# Shaping a minibinder against a Nitrospira DUF4325 protein

An isoleucine sits in a loop just ahead of an arginine-rich helix in the target, a DUF4325 domain-containing protein from Nitrospira.

The target sequence, which may be one domain of the protein: MGNVTGDSPQPEFDLECHGDSVRIRLLRPDFIARSEARRLLANLENVREIIVDFRDVRSVGQGFADEVFRVFTTRHPGIVIHPEHASPPVLAMIKHVRPATPPE

The starting minibinder, 79 residues long: PFFEFFDFPFDEEEFMEEFEDYLYNYAFYRIMEEGGDPDDEDAVESLKNRINPELYERLYRIFRRYYRRMLRAYRRRLR

Predicted structure:
């Protein structure tokens, strides 16, 4: 139950692939830099849906959020990215960088 | 200022760009914490610009340490 990950080496994230969809579970409390976002999204240009699970994330940086939710989606308009379990402050940053509600 | 001595094999211009984002992040969350509107970019920018030198240097050291760890993890993956 408690997240006691402090002393063991941990990956930064986990991927689960389900057909054309990928679920990314973020495993660190902070994701700040654009380079972290690029690493996260590397080799995911061929899926149709990416779900990013923020349940363990305390904060995200403007650079990280912008790269994931604006830059990547602008570059790949056929790919949908959904945040899940984002806390209010994380969701605020995501909304801050995201373009206006994308047309459906 | 300490940021002049950053000599690791990576783009210093990119590092400083990321650090500016980090300072913005700091101000963004501070505005939220104070009950303000973090989408008010003028308020966030004003707070960012009023960070005193002692706090600025501390944030720089924190971010530099974080950025180095991030780069080492990335390079270890690439081998």
């Amino acid at each position: 139950m408690g997240n006691v990950t402090g002393d063991s080496p941990q990956p930064e994230f986990d991927l689960e692939c389900h057909g054309d969809s990928v679920r990314i579970r973020l495993l660190r409390p902070d994701f700040i830099a654009r380079s972290e976002a690029r690493r996260l999204l590397a080799n995911l240009e061929n899926v149709r849906e990416i779900i990013v699970d923020f349940r363990d994330v305390r904060s995200v940086g403007q650079g990280f959020a912008d790269e994931v939710f604006r830059v990547f989606t602008t570059r790949h308009p056929g790919i949908v990215i959904h945040p899940e379990h984002a806390s209010p402050p994380v969701l605020a940053m995501i909304k801050h960088v995201r373009p206006a509600t994308p047309p459906e | 200022p300490f940021f002049e001595f950053f000599d690791f094999p990576f783009d210093e211009e990119e590092f400083m760009e990321e650090f500016e984002d980090y300072l913005y992040n700091y101000a963004f969350y501070r505005i939220m914490e104070e009950g303000g509107d973090p989408d008010d970019e003028d308020a966030v920018e004003s707070l960012k610009n009023r960070i005193n030198p002692e706090l600025y240097e501390r944030l720089y050291r924190i971010f530099r340490r974080y950025y180095r760890r991030m780069l080492r993890a990335y390079r270890r993956r690439l081998r």

Every structure here is predicted, and every verdict on binding comes from scoring a modelled interface, with nothing measured. Each mutant is made from and compared with the current lead, the best design so far. The starting design is the first lead, and it has no reliable placement on the target.

1. What do Asp21→Tyr and Phe28→His do in the binder's first helix? The mutant is inferior by the score and is dropped. It trades an acid for an aromatic ring and a hydrophobic ring for a polar one, but neither design docks convincingly, so contacts cannot explain the result.

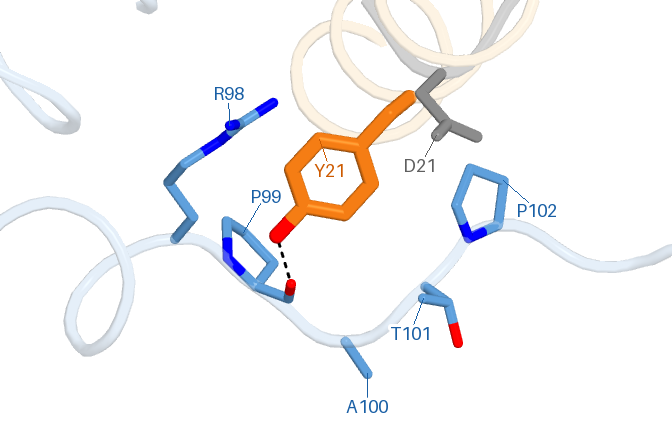
Asp21→Tyr near target Arg98, Pro99, Ala100, Thr101 and Pro102, with the old binder laid onto the new pose, the old side chain gray, the new one orange and target residues blue. Only one of the repeated predictions is pictured each time, with dashes for its possible hydrogen bonds; the text goes by what most predictions agree on, which may be fewer bonds.

2. Does Arg77→Glu, a charge reversal in the binder's third helix, make a difference? By the score it is about level with the current lead, which stays. The binder's placement is uncertain with either charge.

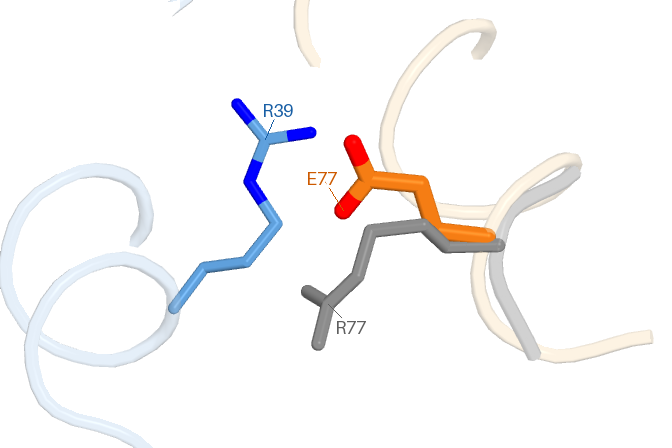
Arg77→Glu beside target Arg39.

3. How does Tyr29→Ile fare in the first helix? It is inferior by the score, so Tyr29 stays. Isoleucine lacks the ring and hydroxyl, though without a dependable pose for either design no particular contact can be blamed.

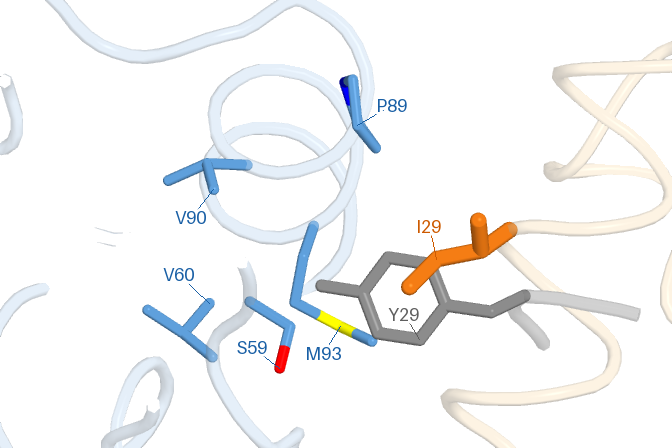
Tyr29→Ile with target Ser59, Val60, Pro89, Val90 and Met93.

4. What if Glu14→Met and Glu18→Gln neutralize two acids on the first helix? The result is inferior by the score, and neither mutation is kept. The binder still finds no settled position, which leaves the cause open.

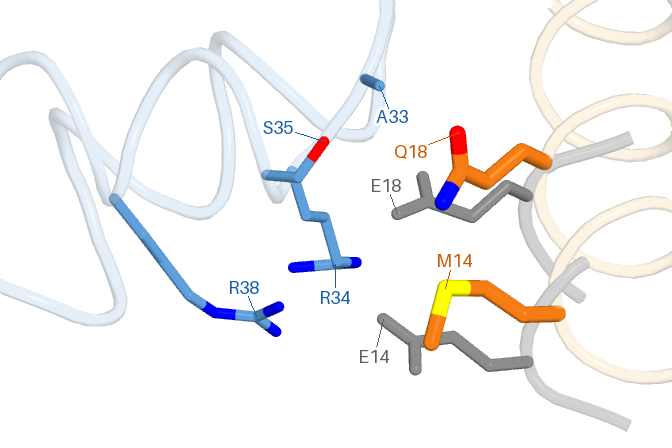
Glu14→Met and Glu18→Gln with target Ala33, Arg34, Ser35 and Arg38.

5. What comes of shortening one of those acids with Glu18→Asp? This mutant is superior by the score and becomes the current lead. A credible pose appears, with Asp18 resting against target Ala33 and hydrogen bonding to target Ser35 and the backbone of Arg34. A target helix begins here, and helix starts offer backbone NH groups that suit a carboxylate. The shorter side chain probably holds its charge at a better distance.

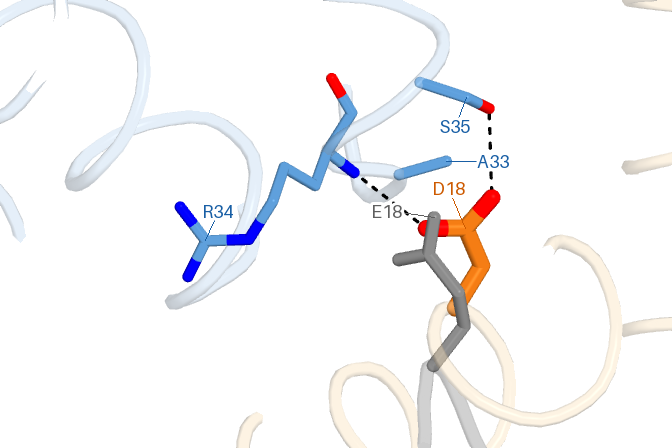
Glu18→Asp with target Ala33, Arg34 and Ser35.

6. How does Asp18→Asn, similar in size but neutral, compare? It is inferior by the score, and Asp18 stays. The pose that sets this residue against target Ala33, Arg34 and Ser35 becomes uncertain. Since glutamate and asparagine both trail aspartate, the position seems to need short reach and negative charge together.

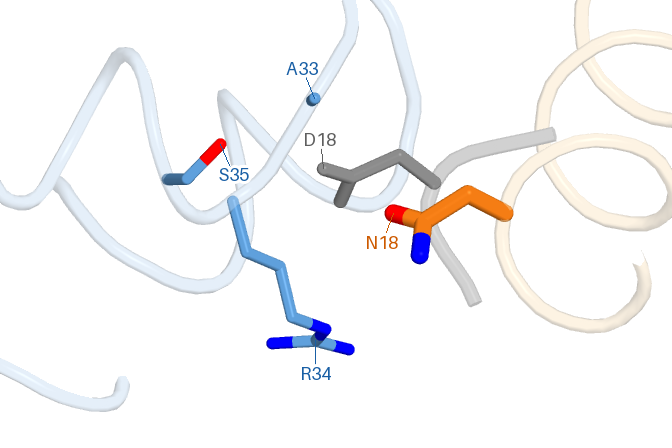
Asp18→Asn with target Ala33, Arg34 and Ser35.

7. What does Asp21→Tyr do on its own? The mutant is inferior by the score and is set aside. In the current lead, Asp21 lies against target Gly63, whereas the tyrosine version cannot be placed reliably. A large ring may not fit so near the target backbone.

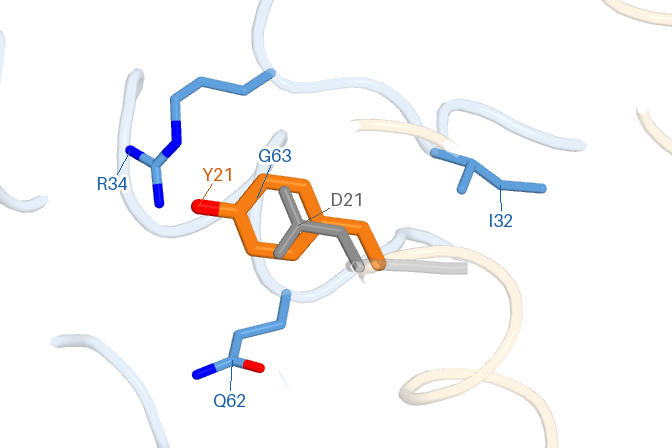
Asp21→Tyr, laid onto the earlier design's pose, with target Ile32, Arg34, Gln62 and Gly63.

8. What follows from Asp39→Asn in a binder loop and Met70→Phe in the third helix? The pair is superior by the score, and both are carried forward. Asn39 keeps the aspartate's hydrogen bond to target His96. Where Met70 touches target Glu36, Phe70 spreads across Ser35, Glu36 and Arg39.

Elsewhere, binder Glu14 and Asp21 gain salt bridges to target Arg38 and Arg34 respectively, and binder Tyr66 gains a hydrogen bond to the backbone of target Ala33, while binder Tyr29 leaves target Ser59. The ring's broader packing is a plausible cause, but neither mutation is tested alone.

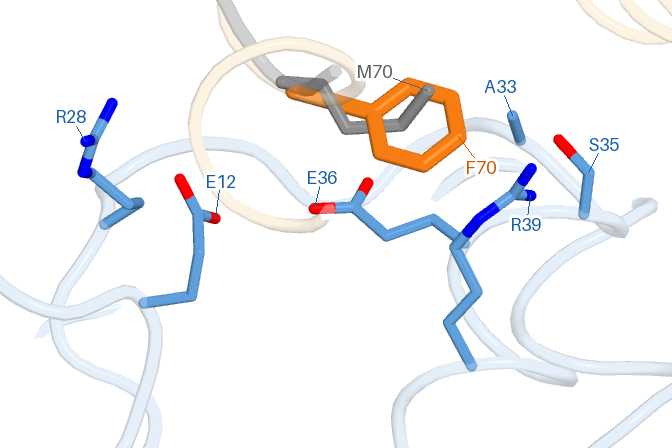
Met70→Phe with target Glu12, Arg28, Ala33, Ser35, Glu36 and Arg39.

9. How do Asn25→Asp in the first helix and Arg79→Gln at the binder's C terminus fare? Far superior by the score, this mutant takes over as the current lead. Asp25 retains the contact with target Gly61 and the hydrogen bond to the backbone of Gln62, though it no longer packs against Gln62. Binder residue 79 has no lasting contact in either form. Binder Tyr29 regains target Ser59 but loses its hydrogen bond to the Pro89 backbone, and binder Asp21 loosens from target Arg34 and Gly63.

These shifts hardly explain so large a gain. Target Gln62 also begins a helix, so a carboxylate may suit it better than an amide, but both mutations make the binder more negative and their effects cannot be separated.

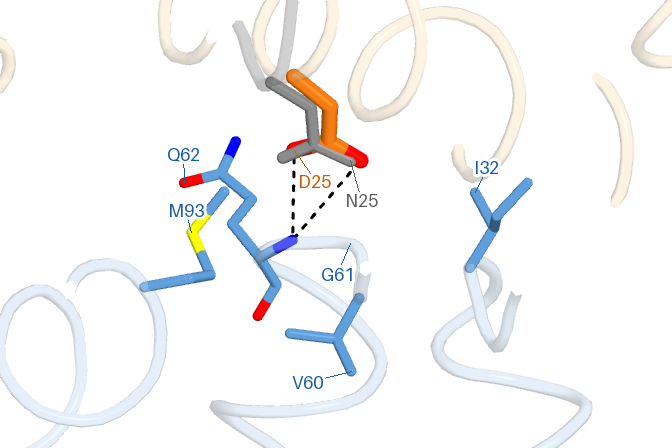
Asn25→Asp with target Ile32, Val60, Gly61, Gln62 and Met93.

10. What happens with Asp25→Leu and, in the third helix, Tyr74→Trp? The mutant is far inferior by the score and is discarded. In the current lead, Asp25 bonds to the backbone of target Gln62, and Tyr74 lies against target Phe13, Glu36 and Arg39. The mutant has no trustworthy pose. Leucine's side chain cannot hydrogen bond and tryptophan may be too bulky, so either could be responsible.

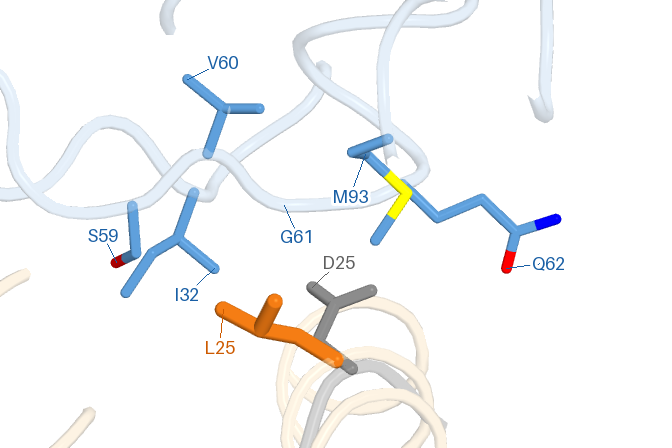
Asp25→Leu with target Ile32, Ser59, Val60, Gly61, Gln62 and Met93.

11. What is the effect of Met32→Arg in the binder's first helix? It is superior by the score and joins the current lead. Arginine touches target Pro89 and Ala92 just as methionine does, while binder Phe28 gains contact with target Ala92 and binder Tyr29 loses target Ser59. Arginine's long stem may preserve the packing while its charged tip suits the solvent, but no new salt bridge accounts for the gain.

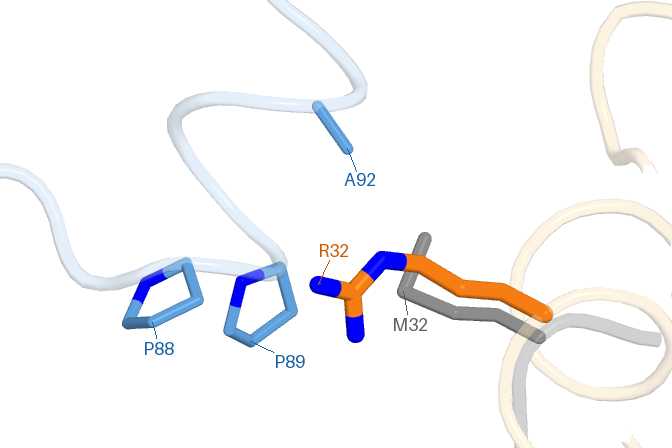
Met32→Arg with target Pro88, Pro89 and Ala92.

12. How does the third helix respond to Tyr66→His and Tyr67→Ile? By the score the mutant is far inferior, so both tyrosines stay. In the current lead, Tyr66 packs against target Ile32, Ala33 and Glu36, hydrogen bonding to Glu36 and to the backbone of Ile32 and Ala33. Tyr67 touches target Ala33 and bonds to Ser35. With both replaced, the binder has no clear docking position.

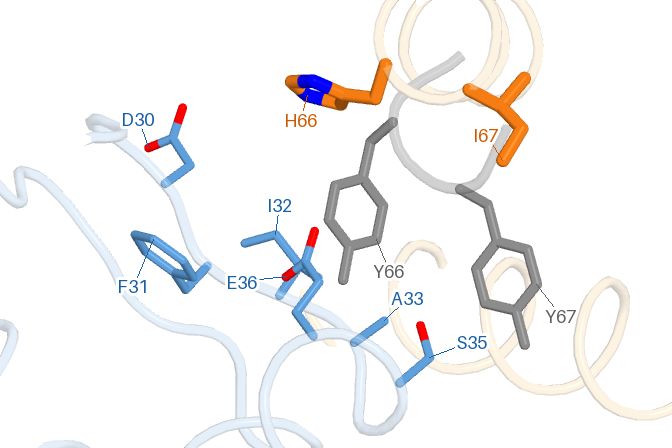
Tyr66→His and Tyr67→Ile with target Asp30, Phe31, Ile32, Ala33, Ser35 and Glu36.

13. Does Glu20→Gln in the first helix change anything? The mutant is roughly equal by the score and is not adopted. Neither side chain makes steady contact with the target, which probably explains why the charge matters little.

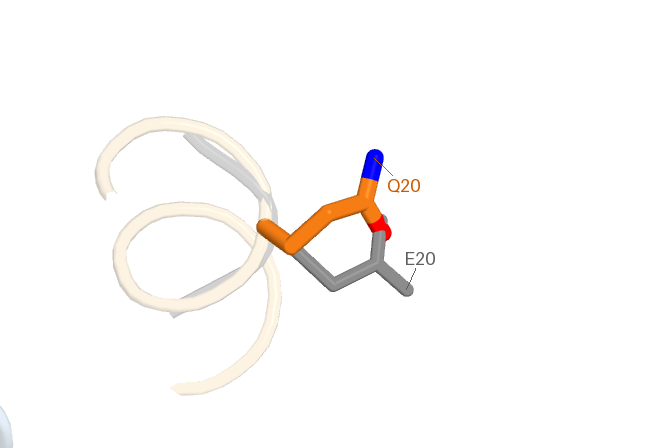
Glu20→Gln, with no target residue close enough to draw.

14. What do Glu14→His and Asp21→Val do along the same helix? Together they are far inferior by the score, and the current lead stands. There, Glu14 touches target Ser35 and forms salt bridges with Arg38 and Arg39, while Asp21 only grazes target Arg34, Gln62 and Gly63. The mutant's placement is unreliable. Losing the salt bridges is a likely reason, although valine, a poor helix former, may contribute.

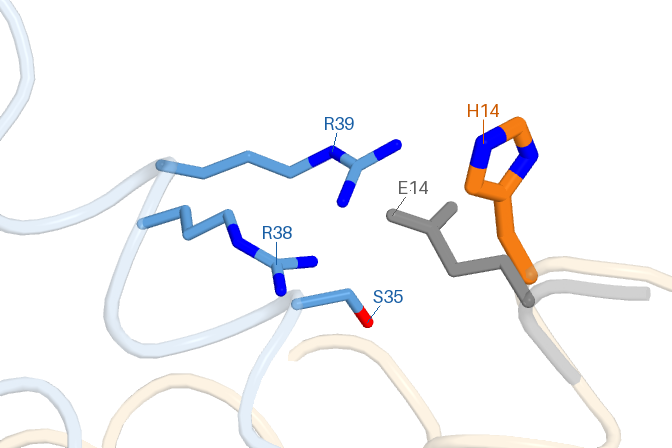
Glu14→His, laid onto the earlier design's pose, with target Ser35, Arg38 and Arg39.

15. What if Tyr66→His is paired with Arg76→Ala, also in the third helix? This combination is inferior by the score and is not kept. Ala76 touches target Pro9 as the arginine does. His66 packs against target Asp30, Ile32 and Glu36 and still bonds to Glu36, but lacks tyrosine's hydrogen bonds to the loop backbone.

Binder Glu14 also loses its salt bridge to target Arg38, and binder Phe28 and Tyr67 lose their packing against target Ala92 and Ala33 respectively. New contacts from binder Tyr29 to target Ser59 and Pro89, and from binder Phe70 to target Glu12, apparently do not compensate.

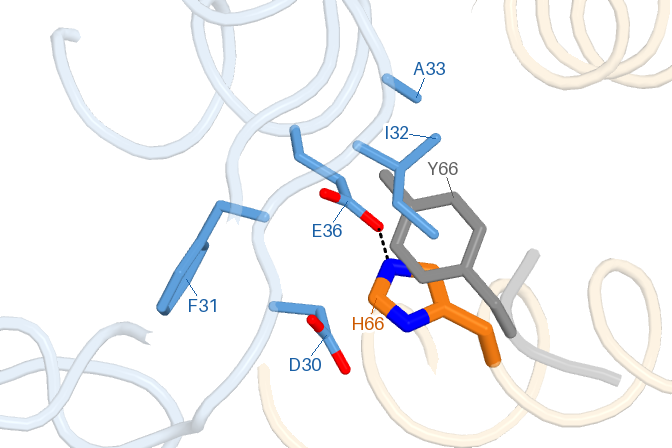
Tyr66→His with target Asp30, Phe31, Ile32, Ala33 and Glu36.

16. How does Tyr66→His fare alone? It too is inferior by the score, and Tyr66 stays. The same contacts come and go as in the previous mutant, so this mutation is enough to produce the decline without Arg76→Ala. Histidine is probably too short to reach the target backbone at Ile32 and Ala33 as the tyrosine hydroxyl does.

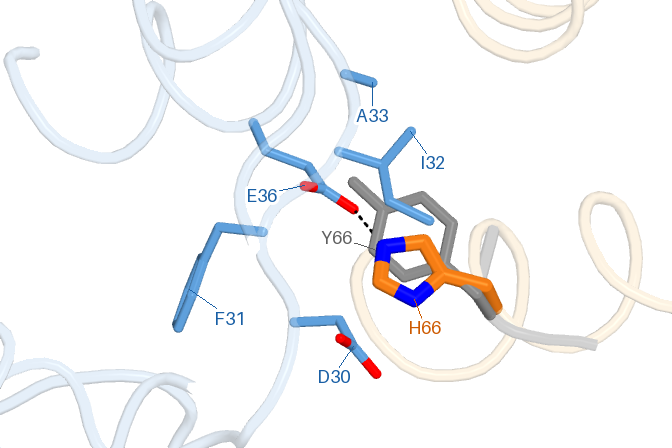
The single mutation Tyr66→His with target Asp30, Phe31, Ile32, Ala33 and Glu36.

17. And how does Tyr67→Ile fare alone? It is far inferior by the score and is rejected. Tyr67 lies against target Ala33 and hydrogen bonds to Ser35, and with isoleucine the whole pose becomes doubtful. The missing ring and hydroxyl may both matter. This mutation could account for much of the drop in mutant 12.

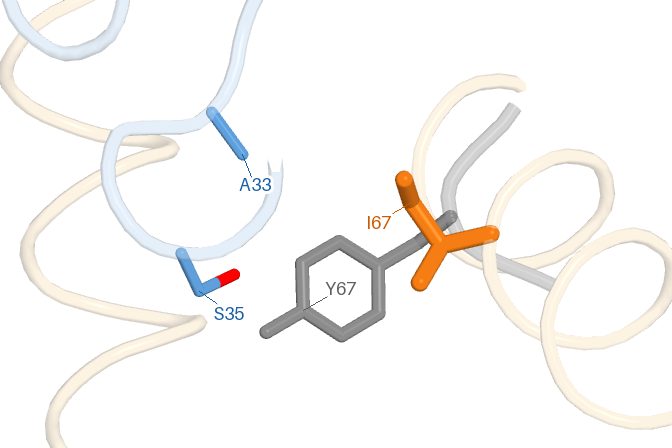
Tyr67→Ile, laid onto the earlier design's pose, with target Ala33 and Ser35.

18. What comes of Phe10→Leu in the loop before the binder's first helix? By the score this mutant is far inferior, so Phe10 stays. Phe10 has no persistent target contact, yet the leucine version cannot be docked with confidence. Interface contacts do not explain this, and the ring may instead support the binder's own fold.

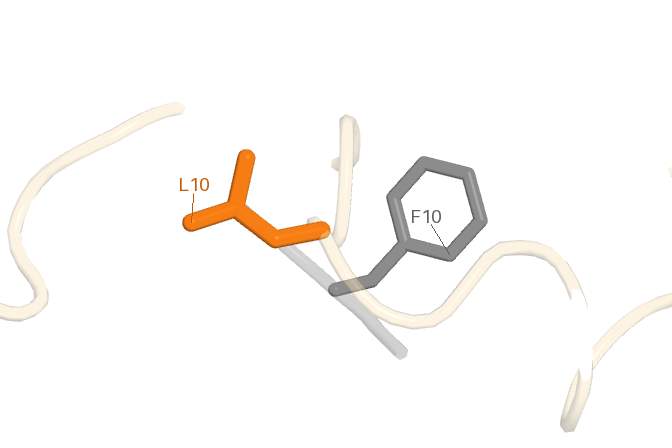
Phe10→Leu, laid onto the earlier design's pose, with no target residue near enough to show.

19. What does Pro1→Ser do at the binder's N terminus? It is about even with the current lead by the score and is not taken up. Neither residue engages the target steadily, as might be expected of a loose chain end.

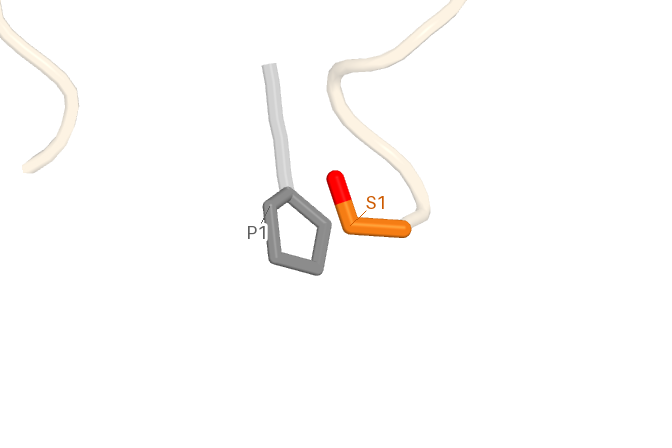
Pro1→Ser, with no target residue within drawing range.

The best design overall is mutant 11, which carries Glu18→Asp, Asn25→Asp, Met32→Arg, Asp39→Asn, Met70→Phe and Arg79→Gln. It is far superior to the start by the score, and its interface is predicted with confidence.

Its sequence: PFFEFFDFPFDEEEFMEDFEDYLYDYAFYRIREEGGDPNDEDAVESLKNRINPELYERLYRIFRRYYRRFLRAYRRRLQ

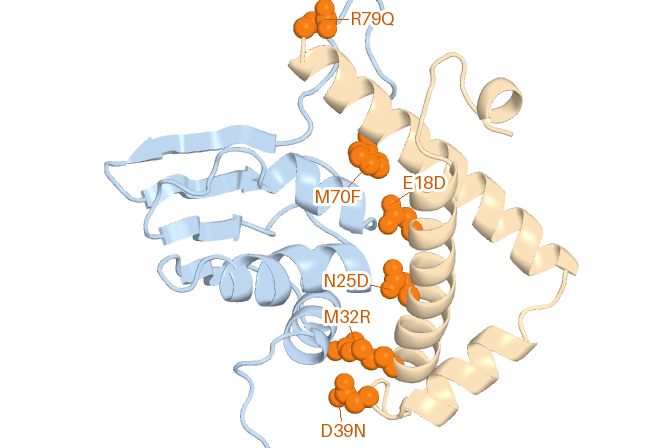
The whole final complex, with the target pale blue, the binder pale orange and side chains that differ from the start as orange spheres.

What does this target want from a binder? On the first helix, the predictions favor well-placed acids. Asp18 meets the helix start at target Arg34 and Ser35, Asp25 meets the backbone of target Gln62, and Glu14 pairs with target Arg38 and Arg39. The evidence is cleanest for Asp18, since positions 14 and 25 change only alongside others. Further along, binder Phe28, Tyr29 and Arg32 cover the patch formed by target Pro89, Ala92 and Met93, with arginine preferred to methionine at position 32.

On the third helix, the predictions favor aromatic rings. Tyr66 and Tyr67 combine packing with hydrogen bonds around target Ile32, Ala33, Ser35 and Glu36, and Phe70 lies along the adjoining target helix. For predicted binding, the changes to avoid are lengthening or neutralizing binder Asp18, putting tyrosine at position 21, exchanging Tyr66 or Tyr67 for the smaller side chains tried here, and trimming Phe10 to leucine, even though it sits outside the interface.